Mutations in an antibody Fv modelled against a glycine cleavage system H protein

The target was the glycine cleavage system H protein from the Terrabacteria group, possibly a single domain of it: MASAAGDSVRVGITEFAQDQLGDVVFVELPEVGKQVSAGDVFGEVESTKSVSELYAPLDGEVAAVNDAVVESPELINSDPYGEGWLIELKVADPATVEGLLDADAYQALTAG

The starting binder was an antibody Fv with these heavy-chain and light-chain variable domains: VH: EVQLVQSGPELKKPGASVKVSCKASGYTFTRSFMNWVRQAPGQGLEWMGWIIVANSKTTYADDFKGRFVFSLDTSVSTAYLQISSLKAEDTAVYYCERMMRGSNWGQGTLVTVSS VL: DIQVTQSPSSLSASVGDRVTITCITSTDVNDFLNWYQQKPGKVPKLLISGASKLQPGVPSRFSGSGSGTDFTLTISSLQPEDVATYYCLQSDDDPFTFGQGTKVEIK

Modelled complex:
């Protein structure tokens, strides 16, 4: 799930995706400043069921990383739309995210 | 190289307690969860539960709710299994196992409970 | 709890025989089923994860198949070093559950 605020969007995992993953054990997130293209792997999530790659939904630069989920991965399960966000991407045009819906545009819904 | 090294065998009387250790090396301990598996003499493998290292969240199979407690000391990359009020039927080999990204087993700890 | 029924409980076969071991789960576990080998006196070893993914270093005579509720471990040509007890484990839902094991012996 991505949501826009100015020229940045937050990327996270939907409620459905986190339920399918099981209990999250660890998340690996990129460094701030990393450039990504849509479809690039930006990180990885490990659960008691599987290890899944996290894919960027859009081109952009990683502007922020949620340290809280690195320290407390269970936030991905308990608060996926709130405190369980993963990264913020700086994009050139916020309008490119207008078509994003819950799971459809959500890159963290994985092929994992 | 990933290694899980468990504490040595224990001989205990019924009613006593035991604490089995499982020291991990060769990987980032905090990015993992640890399974515990029991094998009574001549019997099959029995999943006891797991503990997630990052937050100490645990799950126990029904037969292991109560007297069996998983814990951690991340400063020494060690997981623990404590069994209280030991019974003769607790006699078994207890394994720790790192699951995901392959599978690594400790060498097992024999706990013998005998009068 | 998800019940895992493994069959047979034991078998004897000749070197070179094709051996199949099955696990049936009480509910759909997708492909979250692992196969382990435990040789006499040794710790268990993962052979196959995700129903069909052969682990590094495991001989290619081992294969896994199935999804949902019906799973099979196959040894295409049994070798003397394959004498062991084999276990499946479902890891789809807590509590995880092992099958009861299949002891494989050489005639």
């Amino acid at each position: 799930m991505a949501s826009a605020a100015g020229d940045s969007v937050r990327v996270g995992i939907t409620e459905f995706a986190q339920d399918q993953l099981g209990d999250v054990v660890f998340v690996e997130l990129p460094e701030v400043g990393k450039q990504v293209s849509a479809g690039d792997v930006f990180g990885e999530v490990e659960s008691t069921k599987s290890v899944s790659e996290l894919y960027a939904p859009l081109d952009g630069e990683v502007a922020a990383v949620n340290d809280a989920v690195v320290e407390s991965p269970e936030l991905i399960n308990s608060d996926p739309y709130g405190e369980g966000w993963l990264i913020e991407l700086k994009v050139a045009d916020p309008a490119t995210v207008e078509g994003l819906l819950d799971a459809d545009a959500y890159q963290a819904l994985t092929a994992g | 190289e990933v290694q899980l090294v468990q504490s040595g065998p224990e001989l205990k009387k019924p009613g006593a307690s035991v604490k089995v250790s499982c020291k991990a090396s060769g990987y980032t301990f905090t990015r993992s969860f640890m399974n515990w598996v029991r094998q009574a003499p001549g019997q099959g493998l029995e999943w006891m539960g797991w503990i997630i290292v990052a937050n100490s969240k645990t799950t126990y199979a029904d037969d292991f709710k109560g007297r069996f407690v998983f814990s951690l000391d991340t400063s020494v990359s060690t997981a623990y299994l404590q069994i209280s009020s030991l019974k003769a039927e607790d006699t078994a080999v207890y394994y720790c196992e790192r699951m995901m990204r392959g599978s690594n087993w400790g060498q097992g700890t024999l706990v013998t409970v005998s009068s | 709890d998800i019940q895992v029924t493994q069959s047979p409980s034991s078998l004897s076969a000749s070197v070179g025989d094709r051996v199949t071991i099955t696990c049936i789960t009480s509910t759909d576990v997708n492909d979250f089923l692992n196969w382990y080998q435990q040789k006499p006196g040794k710790v268990p070893k993962l052979l196959i994860s995700g129903a069909s993914k052969l682990q590094p270093g495991v001989p290619s005579r081992f294969s896994g198949s199935g999804s949902g509720t019906d799973f099979t471990l196959t040894i295409s040509s049994l070798q003397p070093e394959d004498v062991a007890t084999y276990y499946c484990l479902q890891s789809d839902d807590d509590p995880f559950t092992f099958g009861q094991g299949t002891k494989v012996e050489i005639k």

The site combined target strand residues (Val25, Phe26, Glu44, Glu46, Ser47 and Val51), loop residues (Asp23, Val24 and Thr48 to Ser50) and helical residues (Gln20, Val70, Glu71, Pro73 and Glu74). It was largely acidic, with nonpolar patches and a positive charge at Lys49. Residues are numbered sequentially along each chain, not by an antibody convention. All structures and binding effects described here were computed, not measured in a laboratory.

In the starting model, heavy-chain CDR-H1 and CDR-H2 covered the target around Asp23, Val25, Phe26, Thr48, Pro73 and Glu74. CDR-H3 lay against target Lys49 to Val51 and reached Glu44 and Glu46, while the light chain mainly engaged Lys49. Each variant was built on the running best, initially the starting design, and compared with it.

Modeling suggested that, upon heavy-chain p.Arg31His in CDR-H1, the binder gained affinity for the target. Arg31 had packed against target Phe26 and formed salt bridges with Glu28 and Glu44. His31 kept only the Phe26 contact, and heavy-chain Met100 newly touched target Glu46. A compact ring may have suited the aromatic Phe26 better than a long, flexible side chain, and exposed salt bridges often contribute little because water competes for both charges. This variant became the running best.

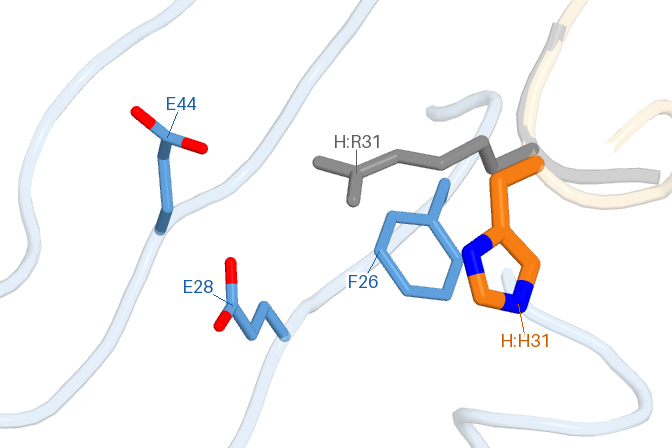
Heavy-chain p.Arg31His beside target Phe26, Glu28 and Glu44, with the old side chain in gray, the new one in orange and target residues in blue. Each close-up shows one of several predicted models, with close polar atoms joined by dashes; only those that persist from model to model count as bonds in the text.

The heavy-chain p.Phe33Leu variant, in CDR-H1, showed much poorer predicted binding. Phe33 had rested on target Val25 and Thr48, whereas the leucine variant could not be placed reliably on the target. Leucine is also hydrophobic, but it probably could not replace the broad, flat surface of the ring. Phe33 was retained.

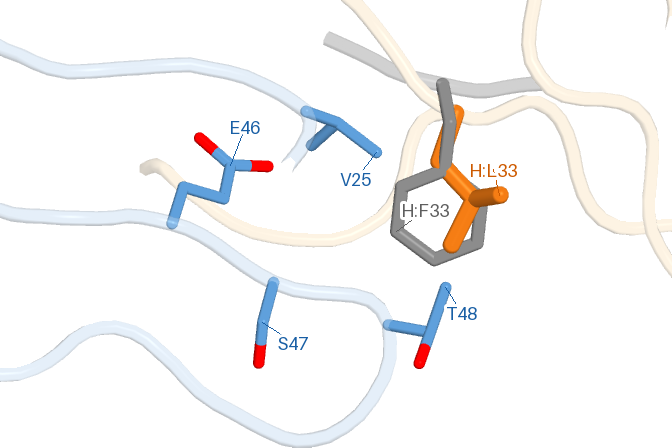
Heavy-chain p.Phe33Leu with target Val25, Glu46, Ser47 and Thr48.

Next to the running best, the heavy-chain p.Asn55Lys variant, in CDR-H2, was predicted to bind worse. Asn55 had both packed against and hydrogen-bonded to target Glu74. Lys55 kept the packing but lost the hydrogen bond and formed no salt bridge, despite its complementary charge.

The surrounding contacts also rearranged. Heavy-chain His31 left target Phe26 for a hydrogen bond to the Glu71 backbone, and heavy-chain Arg101 gained packing against target Phe26 and Glu46. Heavy-chain Trp50 and Ala54 lost their contacts with target Asp23 and Pro73, respectively. The longer side chain appeared to fit poorly where a short amide had sufficed, and the mutation was discarded.

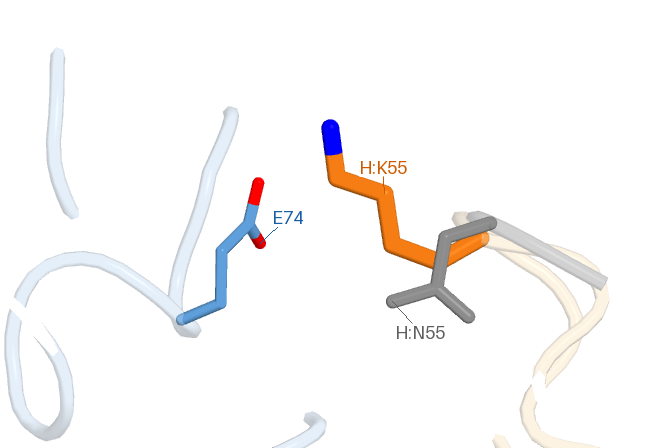
Heavy-chain p.Asn55Lys near target Glu74, with the old binder superposed on the new pose.

The variant combining heavy-chain p.His31Ile and p.Arg101His was expected to lose much of its affinity. His31 had contacted target Phe26, and Arg101 in CDR-H3 had formed salt bridges with target Glu44 and Glu46 while packing on Val51. No dependable model of the new complex emerged. Histidine is shorter than arginine and mostly uncharged at neutral pH, so it would be a poor partner for the glutamates, but the effects of the two mutations could not be separated. Neither was kept.

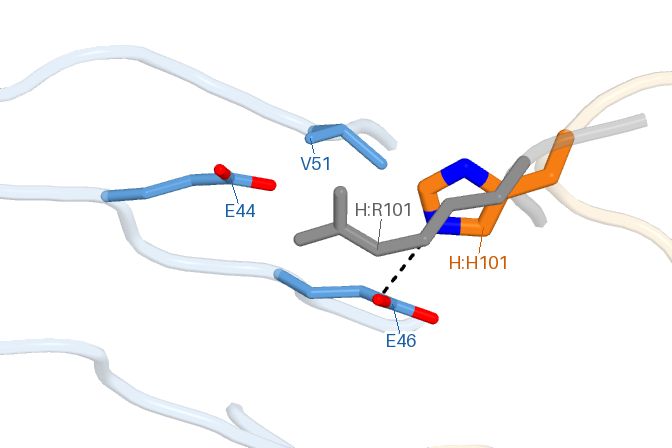
Heavy-chain p.Arg101His with target Glu44, Glu46 and Val51.

With heavy-chain p.Arg101Thr alone, modeling suggested that the binder lost affinity. The salt bridges to target Glu44 and Glu46 and the packing on Val51 disappeared, and Thr101 made no persistent contact in their place. Threonine presumably lacked both the reach and the charge for this acidic patch, and Arg101 stayed.

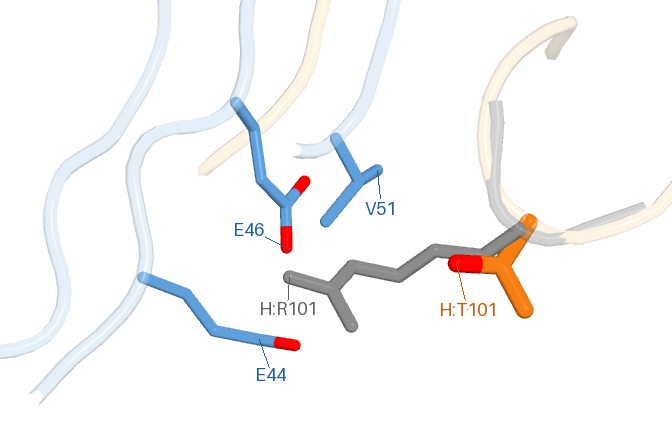
Heavy-chain p.Arg101Thr with target Glu44, Glu46 and Val51.

The light-chain p.Ser91Asp variant, in CDR-L3, showed essentially unchanged binding in the model. Ser91 had only grazed target Thr48 and Lys49, and Asp91 grazed Lys49 without forming a salt bridge. Elsewhere, heavy-chain Met100 gained contact with target Thr48, and light-chain Asp94 no longer lay close to the like-charged target Asp23. These changes brought no net predicted benefit, and the mutation was not carried forward.

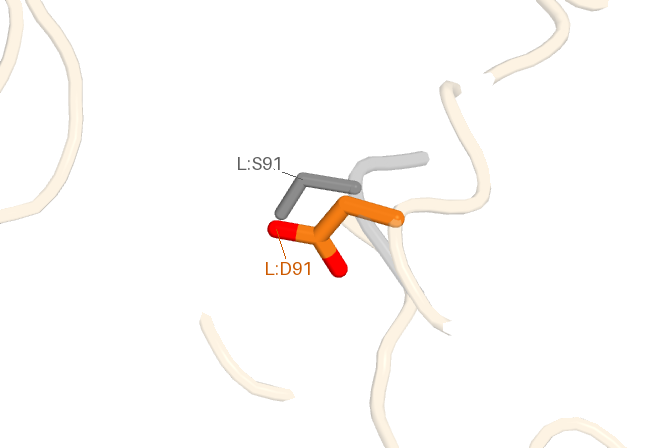
Light-chain p.Ser91Asp, with no target residue near enough to be drawn.

Compared with the running best, the heavy-chain p.Phe33Gln variant was predicted to bind far worse. As with leucine, the position of the binder became uncertain, so nothing could be identified as replacing the packing on target Val25 and Thr48. That both an aliphatic and a polar replacement fared badly suggested a need for the size and shape of the aromatic ring. Phe33 again remained.

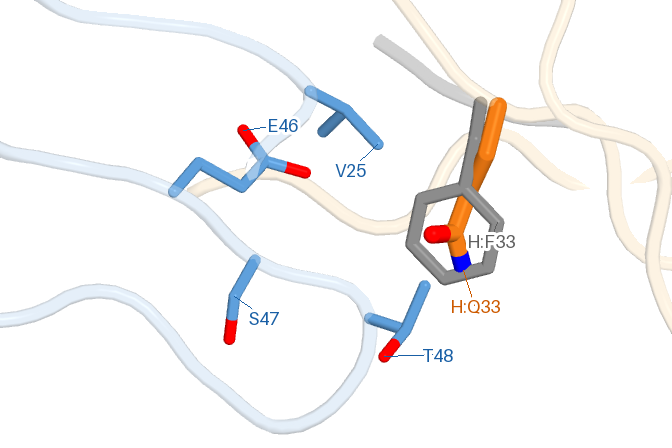
Heavy-chain p.Phe33Gln with target Val25, Glu46, Ser47 and Thr48.

The heavy-chain p.Ile52Phe variant, in CDR-H2, was expected to suffer a large loss of affinity. Ile52 had packed against target Val25, and the phenylalanine variant yielded no trustworthy pose. Although a ring suited heavy-chain position 33 on the same valine, the space at position 52 may have been too tight for one. The mutation was dropped.

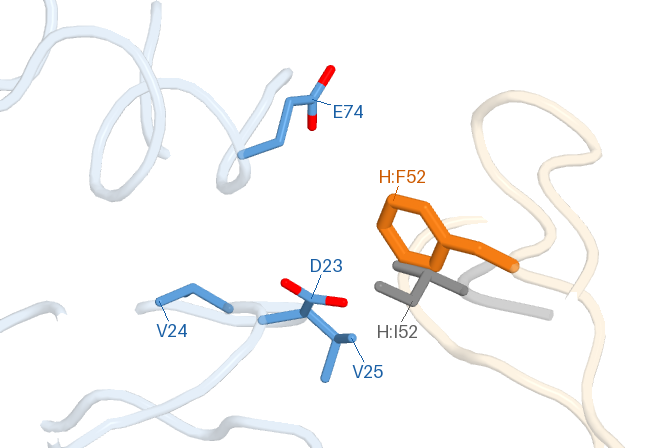
Heavy-chain p.Ile52Phe with target Asp23, Val24, Val25 and Glu74.

Modeling suggested that, upon heavy-chain p.Arg101Lys together with light-chain p.Phe32Asp in CDR-L1, affinity fell. Lys101 preserved the salt bridges with target Glu44 and Glu46 and packed on Glu46 and Val51, although heavy-chain Met100 lost its contact with Glu46. Light-chain Phe32 had lain against target Lys49, which Asp32 scarcely reached. An aromatic ring can cover a lysine's hydrocarbon stem, so losing it was a plausible cause, but a cost from Lys101 could not be excluded. Both mutations were discarded.

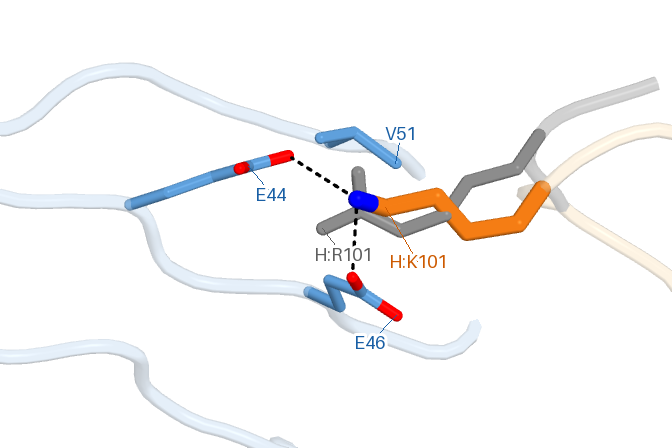
Heavy-chain p.Arg101Lys with target Glu44, Glu46 and Val51.

The heavy-chain p.Ala54Ile variant, in CDR-H2, showed better predicted binding. Both alanine and isoleucine packed against target Pro73, so the gain involved no new partner. The larger side chain probably buried more of the nonpolar proline ring. This variant, which also carried heavy-chain His31, became the running best.

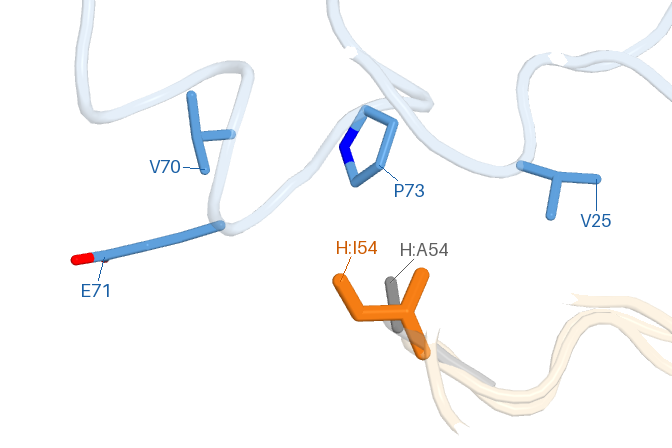
Heavy-chain p.Ala54Ile with target Val25, Val70, Glu71 and Pro73.

Next to this running best, the heavy-chain p.Arg101Met variant bound worse in the model. Met101 made only marginal contact with target Val51 and could not reproduce the salt bridges to Glu44 and Glu46. Methionine offers much of arginine's length without its charge, so this result and the threonine result together pointed to the importance of a positive charge. Arg101 was kept.

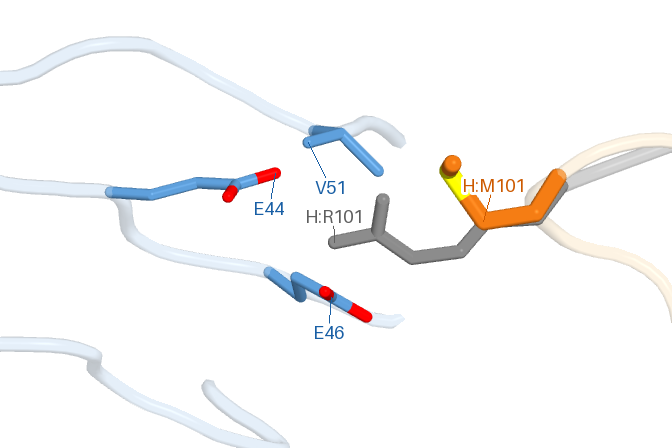
Heavy-chain p.Arg101Met with target Glu44, Glu46 and Val51.

The heavy-chain p.Ser32Pro variant, in CDR-H1, was expected to lose affinity sharply. Ser32 had only brushed target Val25 and Glu46, yet the proline variant had no well-defined binding pose. Such light contacts did not explain the size of the loss. Proline restricts the backbone and removes its amide hydrogen, and it may have distorted the loop that presented the neighboring His31 and Phe33. Ser32 was retained.

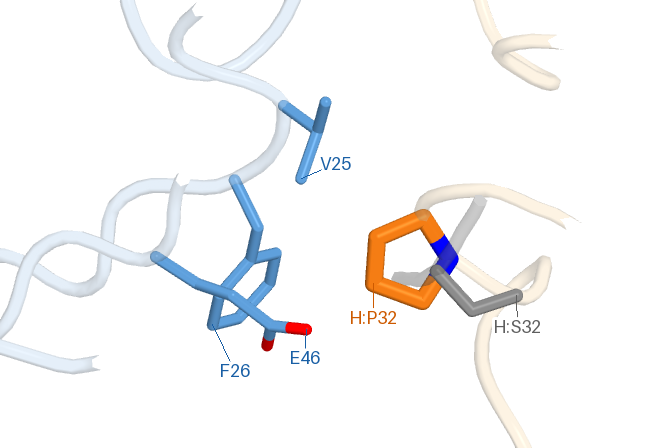
Heavy-chain p.Ser32Pro with target Val25, Phe26 and Glu46.

For heavy-chain p.His31Val combined with light-chain p.Asn30Asp in CDR-L1, modeling suggested a large drop in affinity. Val31 still packed on target Phe26, and light-chain Asp30 formed a hydrogen bond to target Gln20, which Asn30 had hardly touched. The contacts therefore did not account for the outcome. Valine may have matched Phe26 less well than histidine, or the added negative charge may have been unfavorable near an acidic target. Neither mutation was tested alone, and neither was kept.

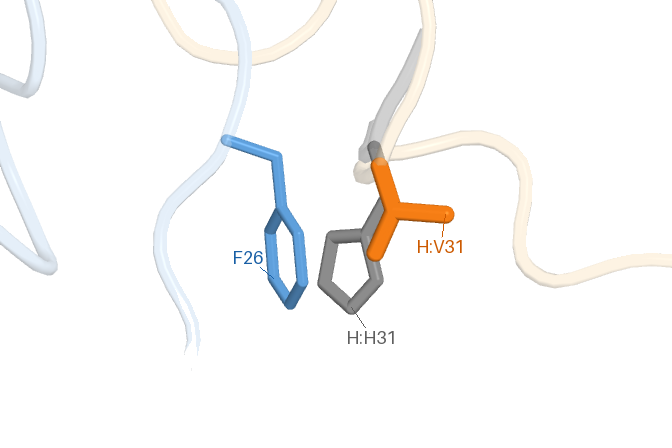
Heavy-chain p.His31Val beside target Phe26.

The light-chain p.Phe32Tyr variant showed about the same predicted binding as the running best. Tyr32 packed against target Lys49 as Phe32 had. The shared ring evidently provided the contact, and the added hydroxyl brought no apparent advantage. Phe32 stayed in the design.

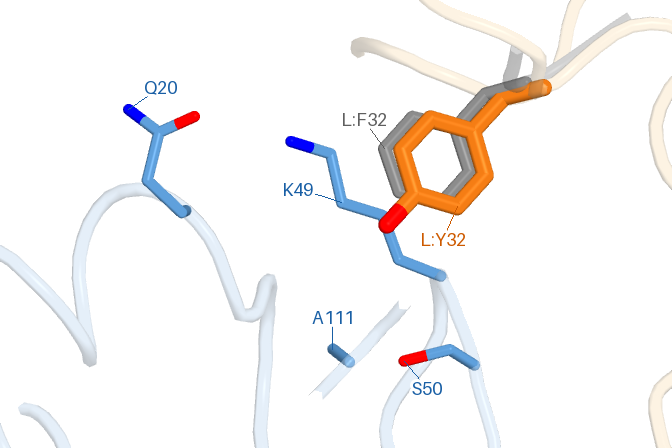
Light-chain p.Phe32Tyr with target Gln20, Lys49, Ser50 and Ala111.

Relative to the running best, the variant combining heavy-chain p.Met100Ile in CDR-H3 with light-chain p.Ser91Tyr was predicted to bind better. Met100 had packed on target Glu46, Lys49 and Ser50. Ile100 exchanged Glu46 for Thr48, and heavy-chain Arg101 took up packing on Glu46. Light-chain Tyr91 lay against target Lys49, which the serine had only grazed. The branched isoleucine and the added ring may have enclosed the target loop more snugly, although neither could be credited individually. Both mutations entered the running best.

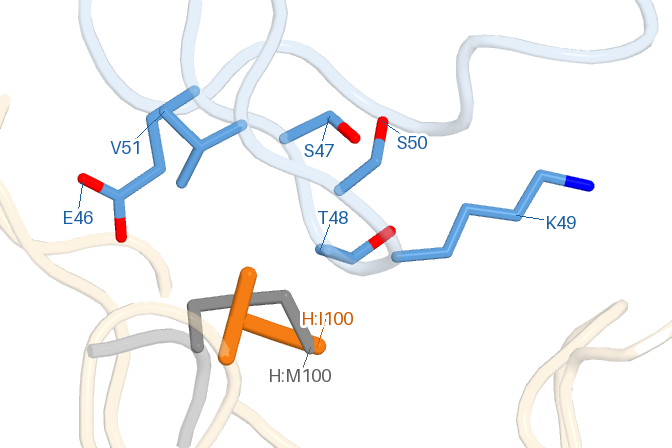
Heavy-chain p.Met100Ile with target Glu46, Ser47, Thr48, Lys49, Ser50 and Val51.

The light-chain p.Phe96Leu variant, in CDR-L3, was expected to keep roughly the affinity of the running best. Phe96 had made slight contact with target Thr48, whereas Leu96 had no consistent target contact, and heavy-chain Trp50 lost its packing on target Asp23. These contacts apparently contributed little. The mutation was not adopted.

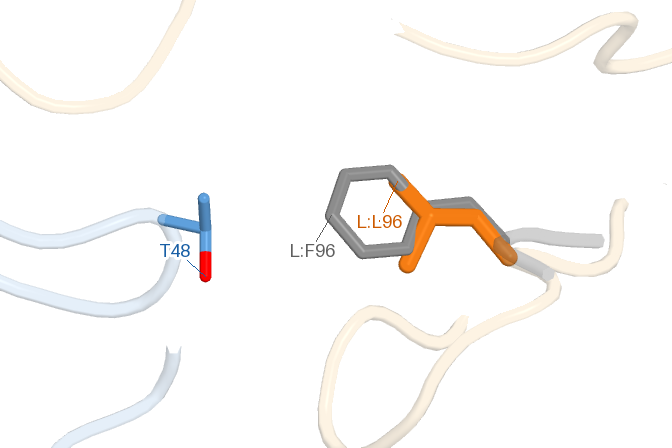
Light-chain p.Phe96Leu near target Thr48.

The best design overall carried heavy-chain p.Arg31His, p.Ala54Ile and p.Met100Ile and light-chain p.Ser91Tyr. It was predicted to bind far better than the starting design, and its interface was modelled with confidence.

Its sequences were: VH: EVQLVQSGPELKKPGASVKVSCKASGYTFTHSFMNWVRQAPGQGLEWMGWIIVINSKTTYADDFKGRFVFSLDTSVSTAYLQISSLKAEDTAVYYCERMIRGSNWGQGTLVTVSS VL: DIQVTQSPSSLSASVGDRVTITCITSTDVNDFLNWYQQKPGKVPKLLISGASKLQPGVPSRFSGSGSGTDFTLTISSLQPEDVATYYCLQYDDDPFTFGQGTKVEIK

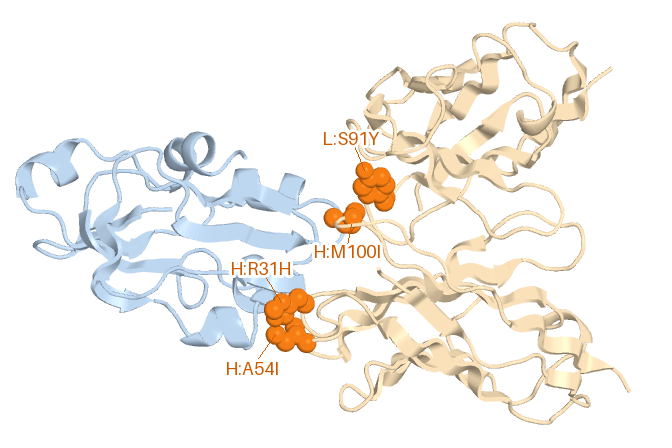
The whole final complex, with the target in pale blue, the binder in pale orange and the side chains that differ from the start as orange spheres.

Overall, the predictions favored closely fitted packing on this target, supported by a few well-placed polar residues. In the heavy chain, they favored aromatic Phe33 on target Val25 and Thr48, Ile52 on Val25, isoleucine over alanine at position 54 on Pro73, and histidine over arginine at position 31 on Phe26. They also favored the short amide of heavy-chain Asn55 at target Glu74 and the long, positive side chain of heavy-chain Arg101 at Glu44 and Glu46. Around target Lys49, the preferred arrangement combined heavy-chain Ile100 and light-chain Tyr91, tested only as a pair, with phenylalanine or tyrosine at light-chain position 32. Heavy-chain Trp50 on target Thr48, the heavy-chain Lys57 salt bridge to Asp23, and the light-chain Asp92 salt bridge and backbone hydrogen bond to Lys49 completed the interface but were never varied.

The predictions argued against removing the ring at heavy-chain position 33, adding one at 52, placing proline at 32 or leaving 101 uncharged. Charge complementarity alone was an unreliable guide, since neither a heavy-chain lysine near target Glu74 nor a light-chain aspartate near Lys49 yielded a new salt bridge or a predicted gain.